Substitutions in a minibinder against a Hyphomicrobiales carrier domain-containing protein

Target sequence: MRTDDPAVAEIIDFISAEVGVDSSLLTPDTPVSELGISSLDLIETIFKLEGRFGIEIPNDGPLNGTDVTVGTLADHVATLIHAKQAGSA

Starting binder sequence: SRLRREALRAIENESPSLRKYATKNVDEADGARSREERRRAYRRIHMLAQGAGNRELVEIAERFLRELAQ

Modelled complex:
């Protein structure tokens, strides 16, 4: 997880808002399984992230992991955002 | 639509959440105004099917994605 990437912080804030948890209570090490949402609700959150940032998160990426944390998901999303920005610049 | 008939049959005994989310995306696919918009809807159905472990719906989504890519 990148320690000072502002995109990562924005993504974590977005996730906390979607799942209804104060962002101060989410850490990068928080397992996605502990968010109190179903697998399908997580997938819907992924769709909202895609729409929010104009990216496409691969089917076989973070959604297929058994040990996915908020930080791991945020890192992957941030990487996709930066790749899109570099290609557009 | 063919997608609607097949998908709704495949999920008729599934949880309310899967039925809700999948039906929403079937409707978006049927109402899509571009090939890219339709592809995104099919992809969302595919991801939901994988998340729910519904093998029949996975196969349906993969078939429609393949047909769209031609």
């Amino acid at each position: 997880m990148r320690t000072d990437d502002p995109a990562v912080a924005e993504i974590i804030d977005f996730i906390s808002a979607e799942v209804g948890v104060d962002s101060s209570l989410l850490t990068p090490d928080t397992p996605v399984s502990e968010l109190g949402i179903s697998s399908l609700d997580l997938i819907e959150t992924i769709f909202k992230l895609e729409g929010r940032f104009g990216i496409e998160i691969p089917n076989d990426g973070p959604l297929n992991g058994t040990d996915v944390t908020v930080g791991t998901l945020a890192d992957h999303v941030a990487t996709l955002i930066h790749a899109k920005q570099a290609g557009s610049a | 639509s063919r997608l609607r008939r097949e998908a709704l049959r495949a999920i008729e005994n599934e949880s309310p959440s899967l039925r809700k989310y999948a039906t929403k995306n079937v409707d978006e696919a049927d109402g899509a105004r571009s090939r890219e918009e339709r592809r995104r809807a099919y992809r969302r159905i595919h991801m939901l099917a994988q998340g729910a472990g519904n093998r029949e719906l996975v196969e349906i989504a993969e078939r429609f994605l393949r047909e769209l890519a031609q």

All structures and effects on binding here are computed rather than measured, so they may be mistaken.

1. What does p.Ala61Val, in helix 4 of the binder, do to the starting design? Result: Predicted binding is essentially unchanged. Neither alanine nor the larger valine makes lasting contact with the target. The starting design remains the best design so far, and only mutants that improve on it are carried forward.

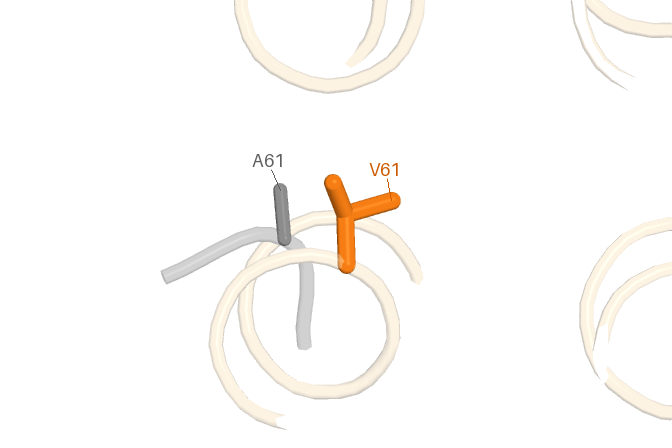
Close-up of p.Ala61Val, with the old side chain gray and the new one orange; target residues, blue elsewhere, are too distant to be drawn. Here and below, any dashes link polar atoms that lie close in one sampled model; a bond that most other predictions lack is treated as absent in the text.

2. How does p.Arg44Met, in helix 3, fare? Result: The mutant is much less likely to bind, by the model. Binder Arg44 rests against target Phe47, whereas with methionine no reliable binding arrangement emerges. A long nonpolar chain apparently cannot stand in for arginine here.

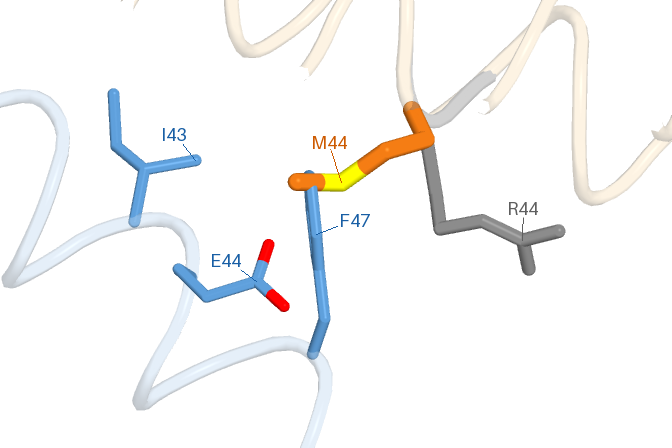
The p.Arg44Met mutant laid onto the earlier pose, with target Ile43, Glu44 and Phe47.

3. What if p.Arg44Glu reverses the charge at that position? Result: Predicted binding is greatly reduced. Again the model cannot place the binder with confidence. Glutamate offers less surface to target Phe47 and may be repelled by nearby target Glu50.

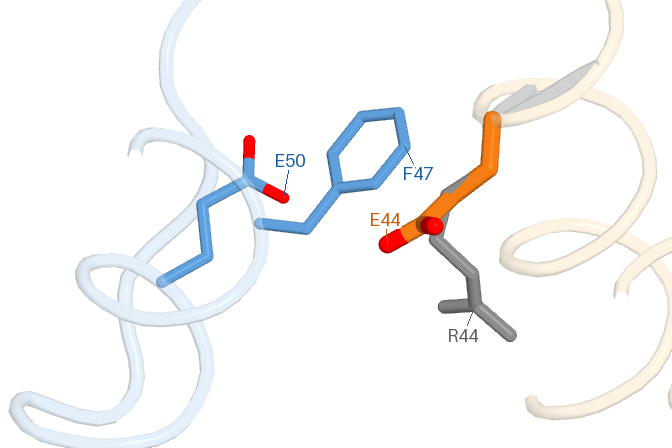
The p.Arg44Glu mutant laid onto the earlier pose, with target Phe47 and Glu50.

4. What follows from p.Leu18Val, in helix 2? Result: This substitution is expected to hurt. Both side chains contact target Leu40, but the shorter valine may fit less snugly, and its branching near the backbone generally suits a helix less well.

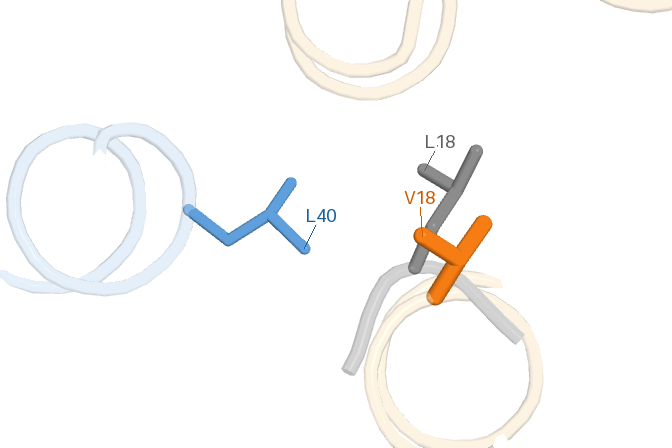
The p.Leu18Val substitution beside target Leu40.

5. Does p.Glu67Leu, in helix 4, make a difference? Result: Predicted binding is improved, and this mutant becomes the best design so far. Neither residue has a steady contact with the target, although binder Gln50 gains a hydrogen bond to target Asn59. Any effect seems indirect, and the contacts do not show how it arises.

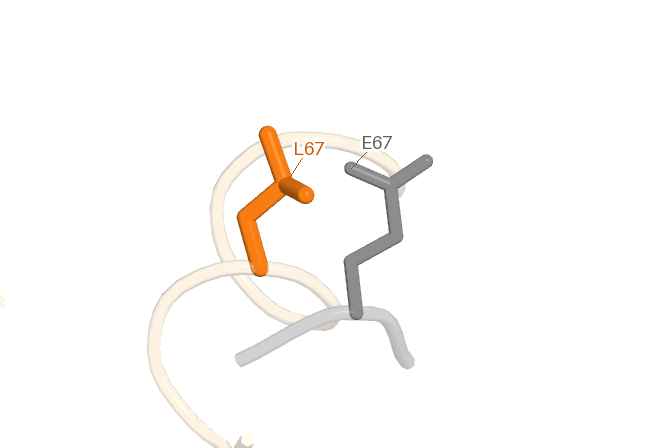
The p.Glu67Leu substitution, with no target residue near enough to draw.

6. With Leu67 now in the binder, what is the effect of p.Arg43Pro in helix 3? Result: It is predicted to destabilize the complex severely. Binder Arg43 forms salt bridges with target Glu50 and Glu56, lies against the latter, and hydrogen-bonds to the backbone of target Ile57. Proline cannot supply these polar bonds and may also distort the helix. No dependable pose remains.

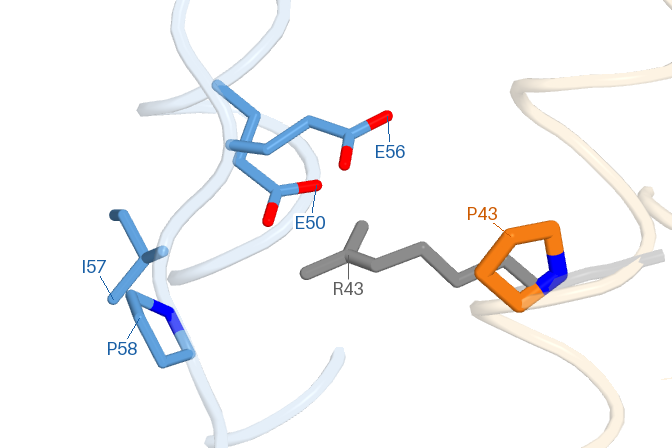
The p.Arg43Pro mutant laid onto the earlier pose, with target Glu50, Glu56, Ile57 and Pro58.

7. One turn along helix 3, what does p.Met47Arg do? Result: By the score, the mutant is far inferior. Binder Met47 sits against target Phe47 and Asn59, and with arginine the binder's placement becomes uncertain. Burying a charge in this largely nonpolar patch is probably costly.

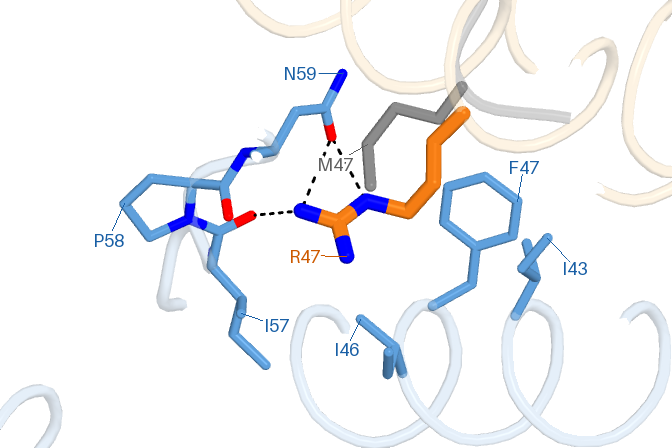
The p.Met47Arg substitution with target Ile43, Ile46, Phe47, Ile57, Pro58 and Asn59.

8. How does the binder respond to p.Asn25Phe, in helix 2? Result: Predicted binding is sharply reduced. Binder Asn25 only grazes target Phe47, whereas phenylalanine packs against it, and binder Arg44 gains a salt bridge to target Glu50. However, binder Tyr21 loses its hydrogen bond and packing with target Asp41, and binder Lys24 loses its salt bridge to target Glu44. These losses may outweigh the gains.

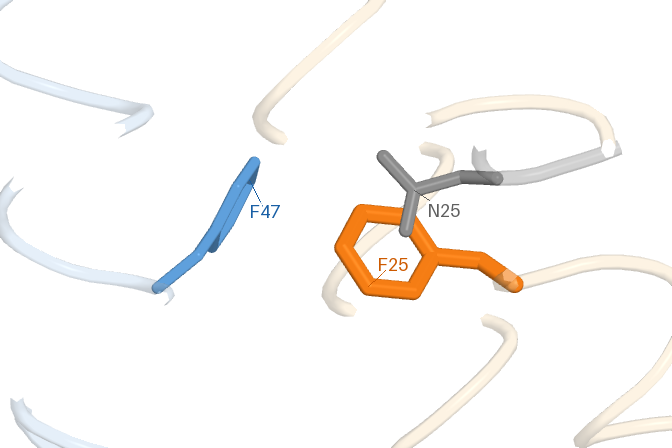
The p.Asn25Phe substitution beside target Phe47.

9. What happens with p.Met47Trp, in helix 3? Result: The substitution is predicted to stabilize the complex, and it joins Leu67 in the best design so far. Tryptophan keeps methionine's contacts with target Phe47 and Asn59 and also reaches target Ile43, Ile46, Ile57 and Pro58. Its broad, uncharged ring system seems to fill this patch more completely.

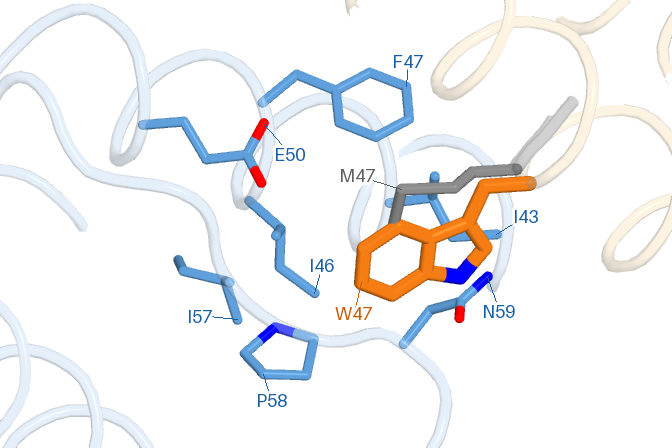
The p.Met47Trp substitution with target Ile43, Ile46, Phe47, Glu50, Ile57, Pro58 and Asn59.

10. On this new background, how does p.Arg44Ile fare? Result: The model finds binding much less likely. Arginine's contact with target Phe47 gives way to a complex with no trustworthy arrangement. Taken with methionine and glutamate, isoleucine suggests that this position needs arginine's positive charge, its reach, or both.

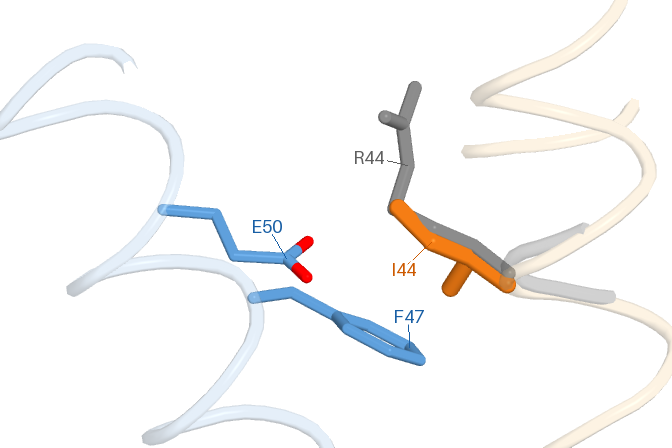
The p.Arg44Ile mutant laid onto the earlier pose, with target Phe47 and Glu50.

11. What does p.Asn25Ile do in helix 2? Result: It is expected to hurt considerably. Binder Asn25 lightly brushes target Glu44 and Phe47. Isoleucine presses on that phenylalanine, and the bridge from binder Arg44 to target Glu50 reappears. Meanwhile binder Leu48 loses contact with target Ile43 and Phe47, and binder Tyr21 stops packing against target Asp41. The new contact may come at its neighbours' expense.

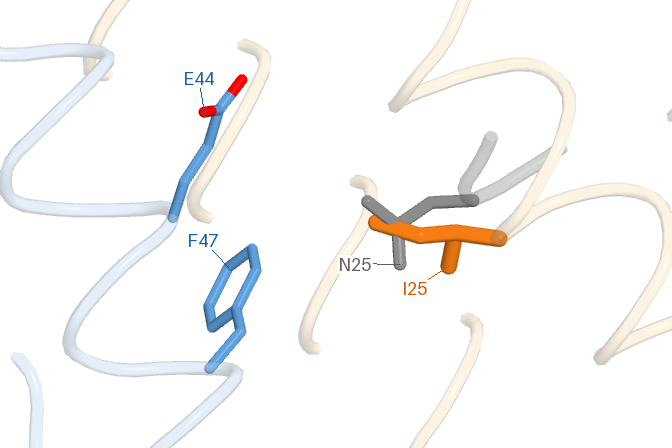
The p.Asn25Ile substitution with target Glu44 and Phe47.

12. What comes of adding a side chain in helix 3 through p.Gly51Asn? Result: The mutant is about level by the score and is not kept. Glycine scarcely reaches target Leu40 and Ile43, while asparagine packs against both and hydrogen-bonds to target Ser39. Binder Ala52 loses its contact with target Leu40, which may offset the gain.

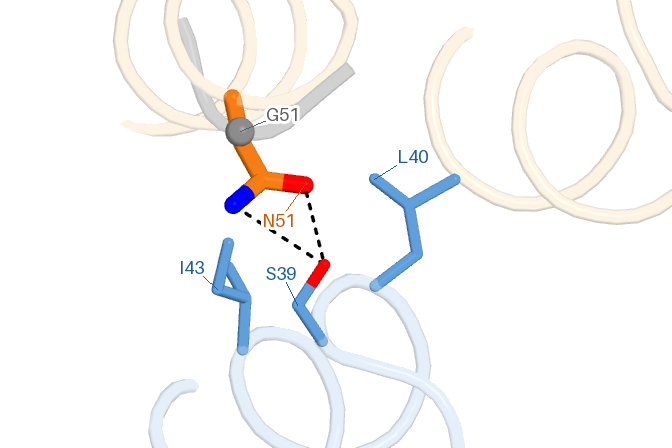
The p.Gly51Asn substitution with target Ser39, Leu40 and Ile43.

13. How does p.Arg43Leu compare with the best design so far? Result: Predicted binding is greatly reduced. Leucine cannot reproduce arginine's bonds to target Glu50, Glu56 and the Ile57 backbone, and the model settles on no convincing pose. Because leucine suits helices, losing these bonds is a likelier shared cause with proline than helix distortion.

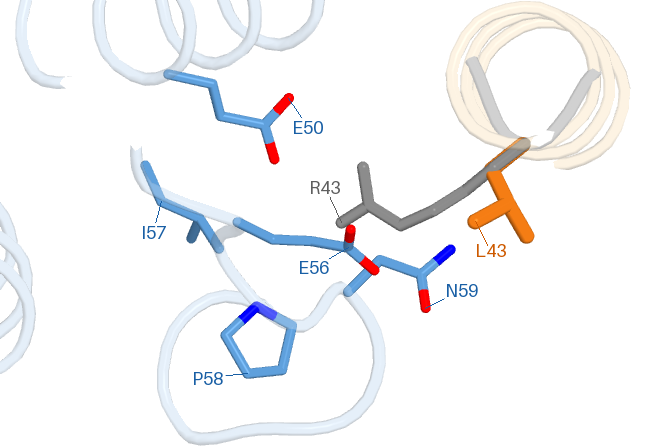
The p.Arg43Leu mutant laid onto the earlier pose, with target Glu50, Glu56, Ile57, Pro58 and Asn59.

14. What is the effect of p.Tyr21Arg, in helix 2? Result: A large destabilization of the complex is predicted. Binder Tyr21 lies against target Leu40, Asp41 and Glu44 and hydrogen-bonds to the aspartate. Arginine forms salt bridges with both acids, packs against target Leu40 and Glu44, and bonds to that leucine's backbone. Yet binder Lys24 loses its bridge to target Glu44, and binder Ala52 leaves target Leu40. Arginine may compete with the lysine while fitting less well than the ring.

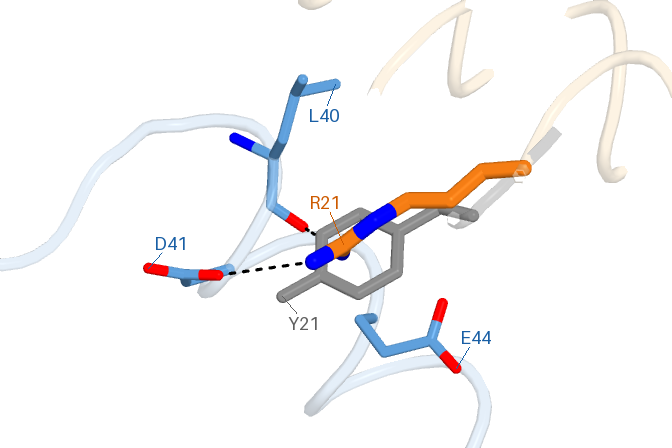
The p.Tyr21Arg substitution with target Leu40, Asp41 and Glu44.

15. Where does p.Gln50Tyr, in helix 3, leave the design? Result: The mutant is inferior by the score. Glutamine's hydrogen bond to target Asn59 is replaced by glancing contact with target Asn59 and Asn64, and the binder shifts. Binder Tyr21 trades its hold on target Asp41 for contact with target Ile43 and a hydrogen bond to target Glu44. Binder Arg43 meets target Phe47, but binder Lys24 loses its salt bridge. Glutamine may help keep the binder aligned.

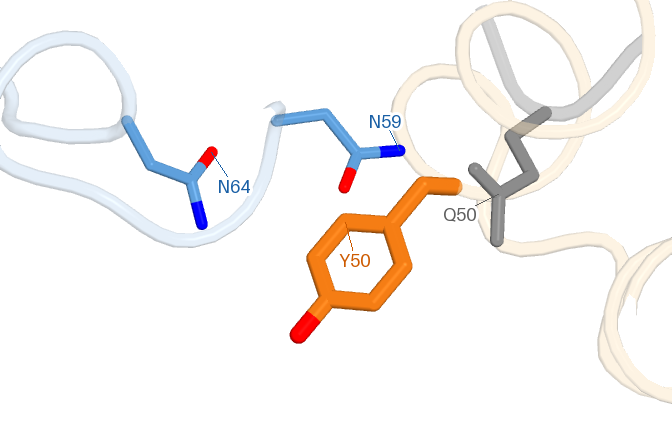
The p.Gln50Tyr substitution with target Asn59 and Asn64.

16. Does p.Arg40Tyr, also in helix 3, change the picture? Result: Predicted binding is reduced. Both residues only skim target Glu56, and binder Glu36 is no longer close to that like charge, which ought to be favorable. The contacts do not explain this outcome.

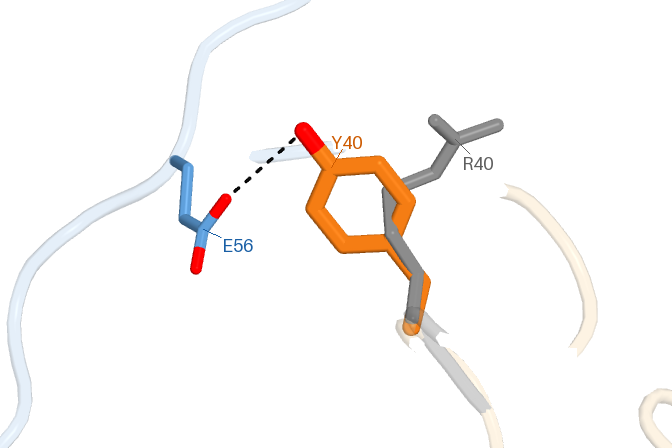
The p.Arg40Tyr substitution beside target Glu56.

17. What does the charge reversal p.Arg43Glu do? Result: By the model, this mutant is far less likely to bind. Arginine's bonds to target Glu50, Glu56 and Ile57 disappear, glutamate finds no steady partner, and the binder adopts a different pose. Repulsion from the target's acids plausibly adds to the loss.

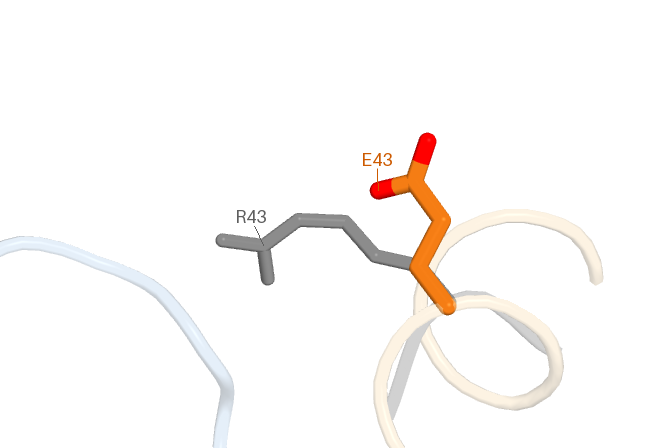
The p.Arg43Glu substitution, with the old binder laid onto the new pose and no target residue near enough to draw.

18. How does p.Asn25Tyr, in helix 2, fare? Result: It is expected to help, and the substitution is kept. Where asparagine only brushes target Glu44 and Phe47, tyrosine packs against both and hydrogen-bonds to the glutamate. Binder Arg44 also bridges to target Glu50, but it does so with phenylalanine and isoleucine too, so that bridge alone is not enough. The hydroxyl may make the difference, though the phenylalanine mutant lacks binder Trp47 and is an imperfect comparison.

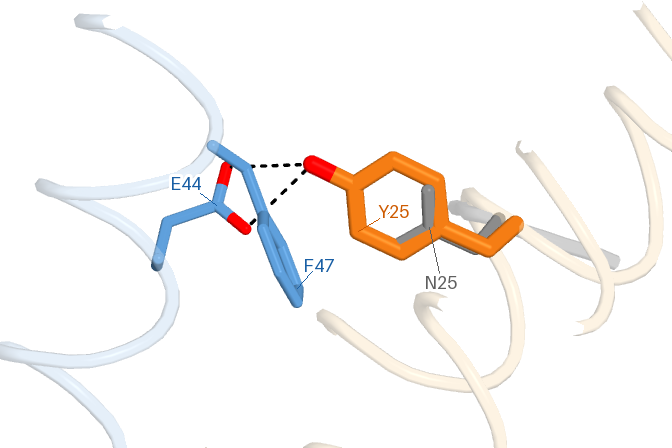
The p.Asn25Tyr substitution with target Glu44 and Phe47.

The best design overall is p.Asn25Tyr/p.Met47Trp/p.Glu67Leu. Its predicted binding is greatly improved over the start, and its interface is modelled with confidence.

Final binder sequence: SRLRREALRAIENESPSLRKYATKYVDEADGARSREERRRAYRRIHWLAQGAGNRELVEIAERFLRLLAQ

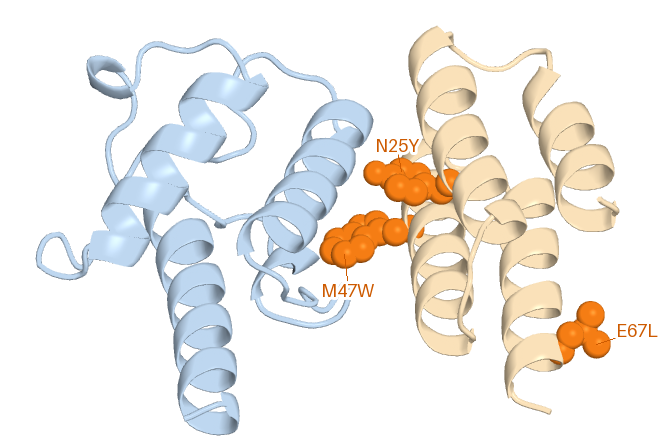
The whole final complex, with the target pale blue, the binder pale orange and the side chains that differ from the start as orange spheres.

Against this target, the predictions favor a binder whose helices 2 and 3 cover a nonpolar patch and pair with the acids around it. At binder position 47 they favor a large aromatic residue, tryptophan, spanning target Ile43, Ile46, Phe47 and the loop from Ile57 to Asn59. Binder Leu48 adds to that packing, while binder Leu18 and Ala52 cover target Leu40. Tyrosines at binder positions 21 and 25 combine packing with hydrogen bonds to target Asp41 and Glu44, respectively.

Around this core, the predictions favor arginine at binder positions 43 and 44, both paired with target Glu50 and the former also with target Glu56. Binder Lys24 pairs with target Glu44, and binder Gln50 with target Asn59. Binder Arg40 and Leu67 are preferred for unclear reasons. The model disfavors replacing binder Arg43 or Arg44, putting arginine at 21 or 47, shortening Leu18 to valine, and placing a purely nonpolar side chain at 25, where a new contact comes with the loss of established ones.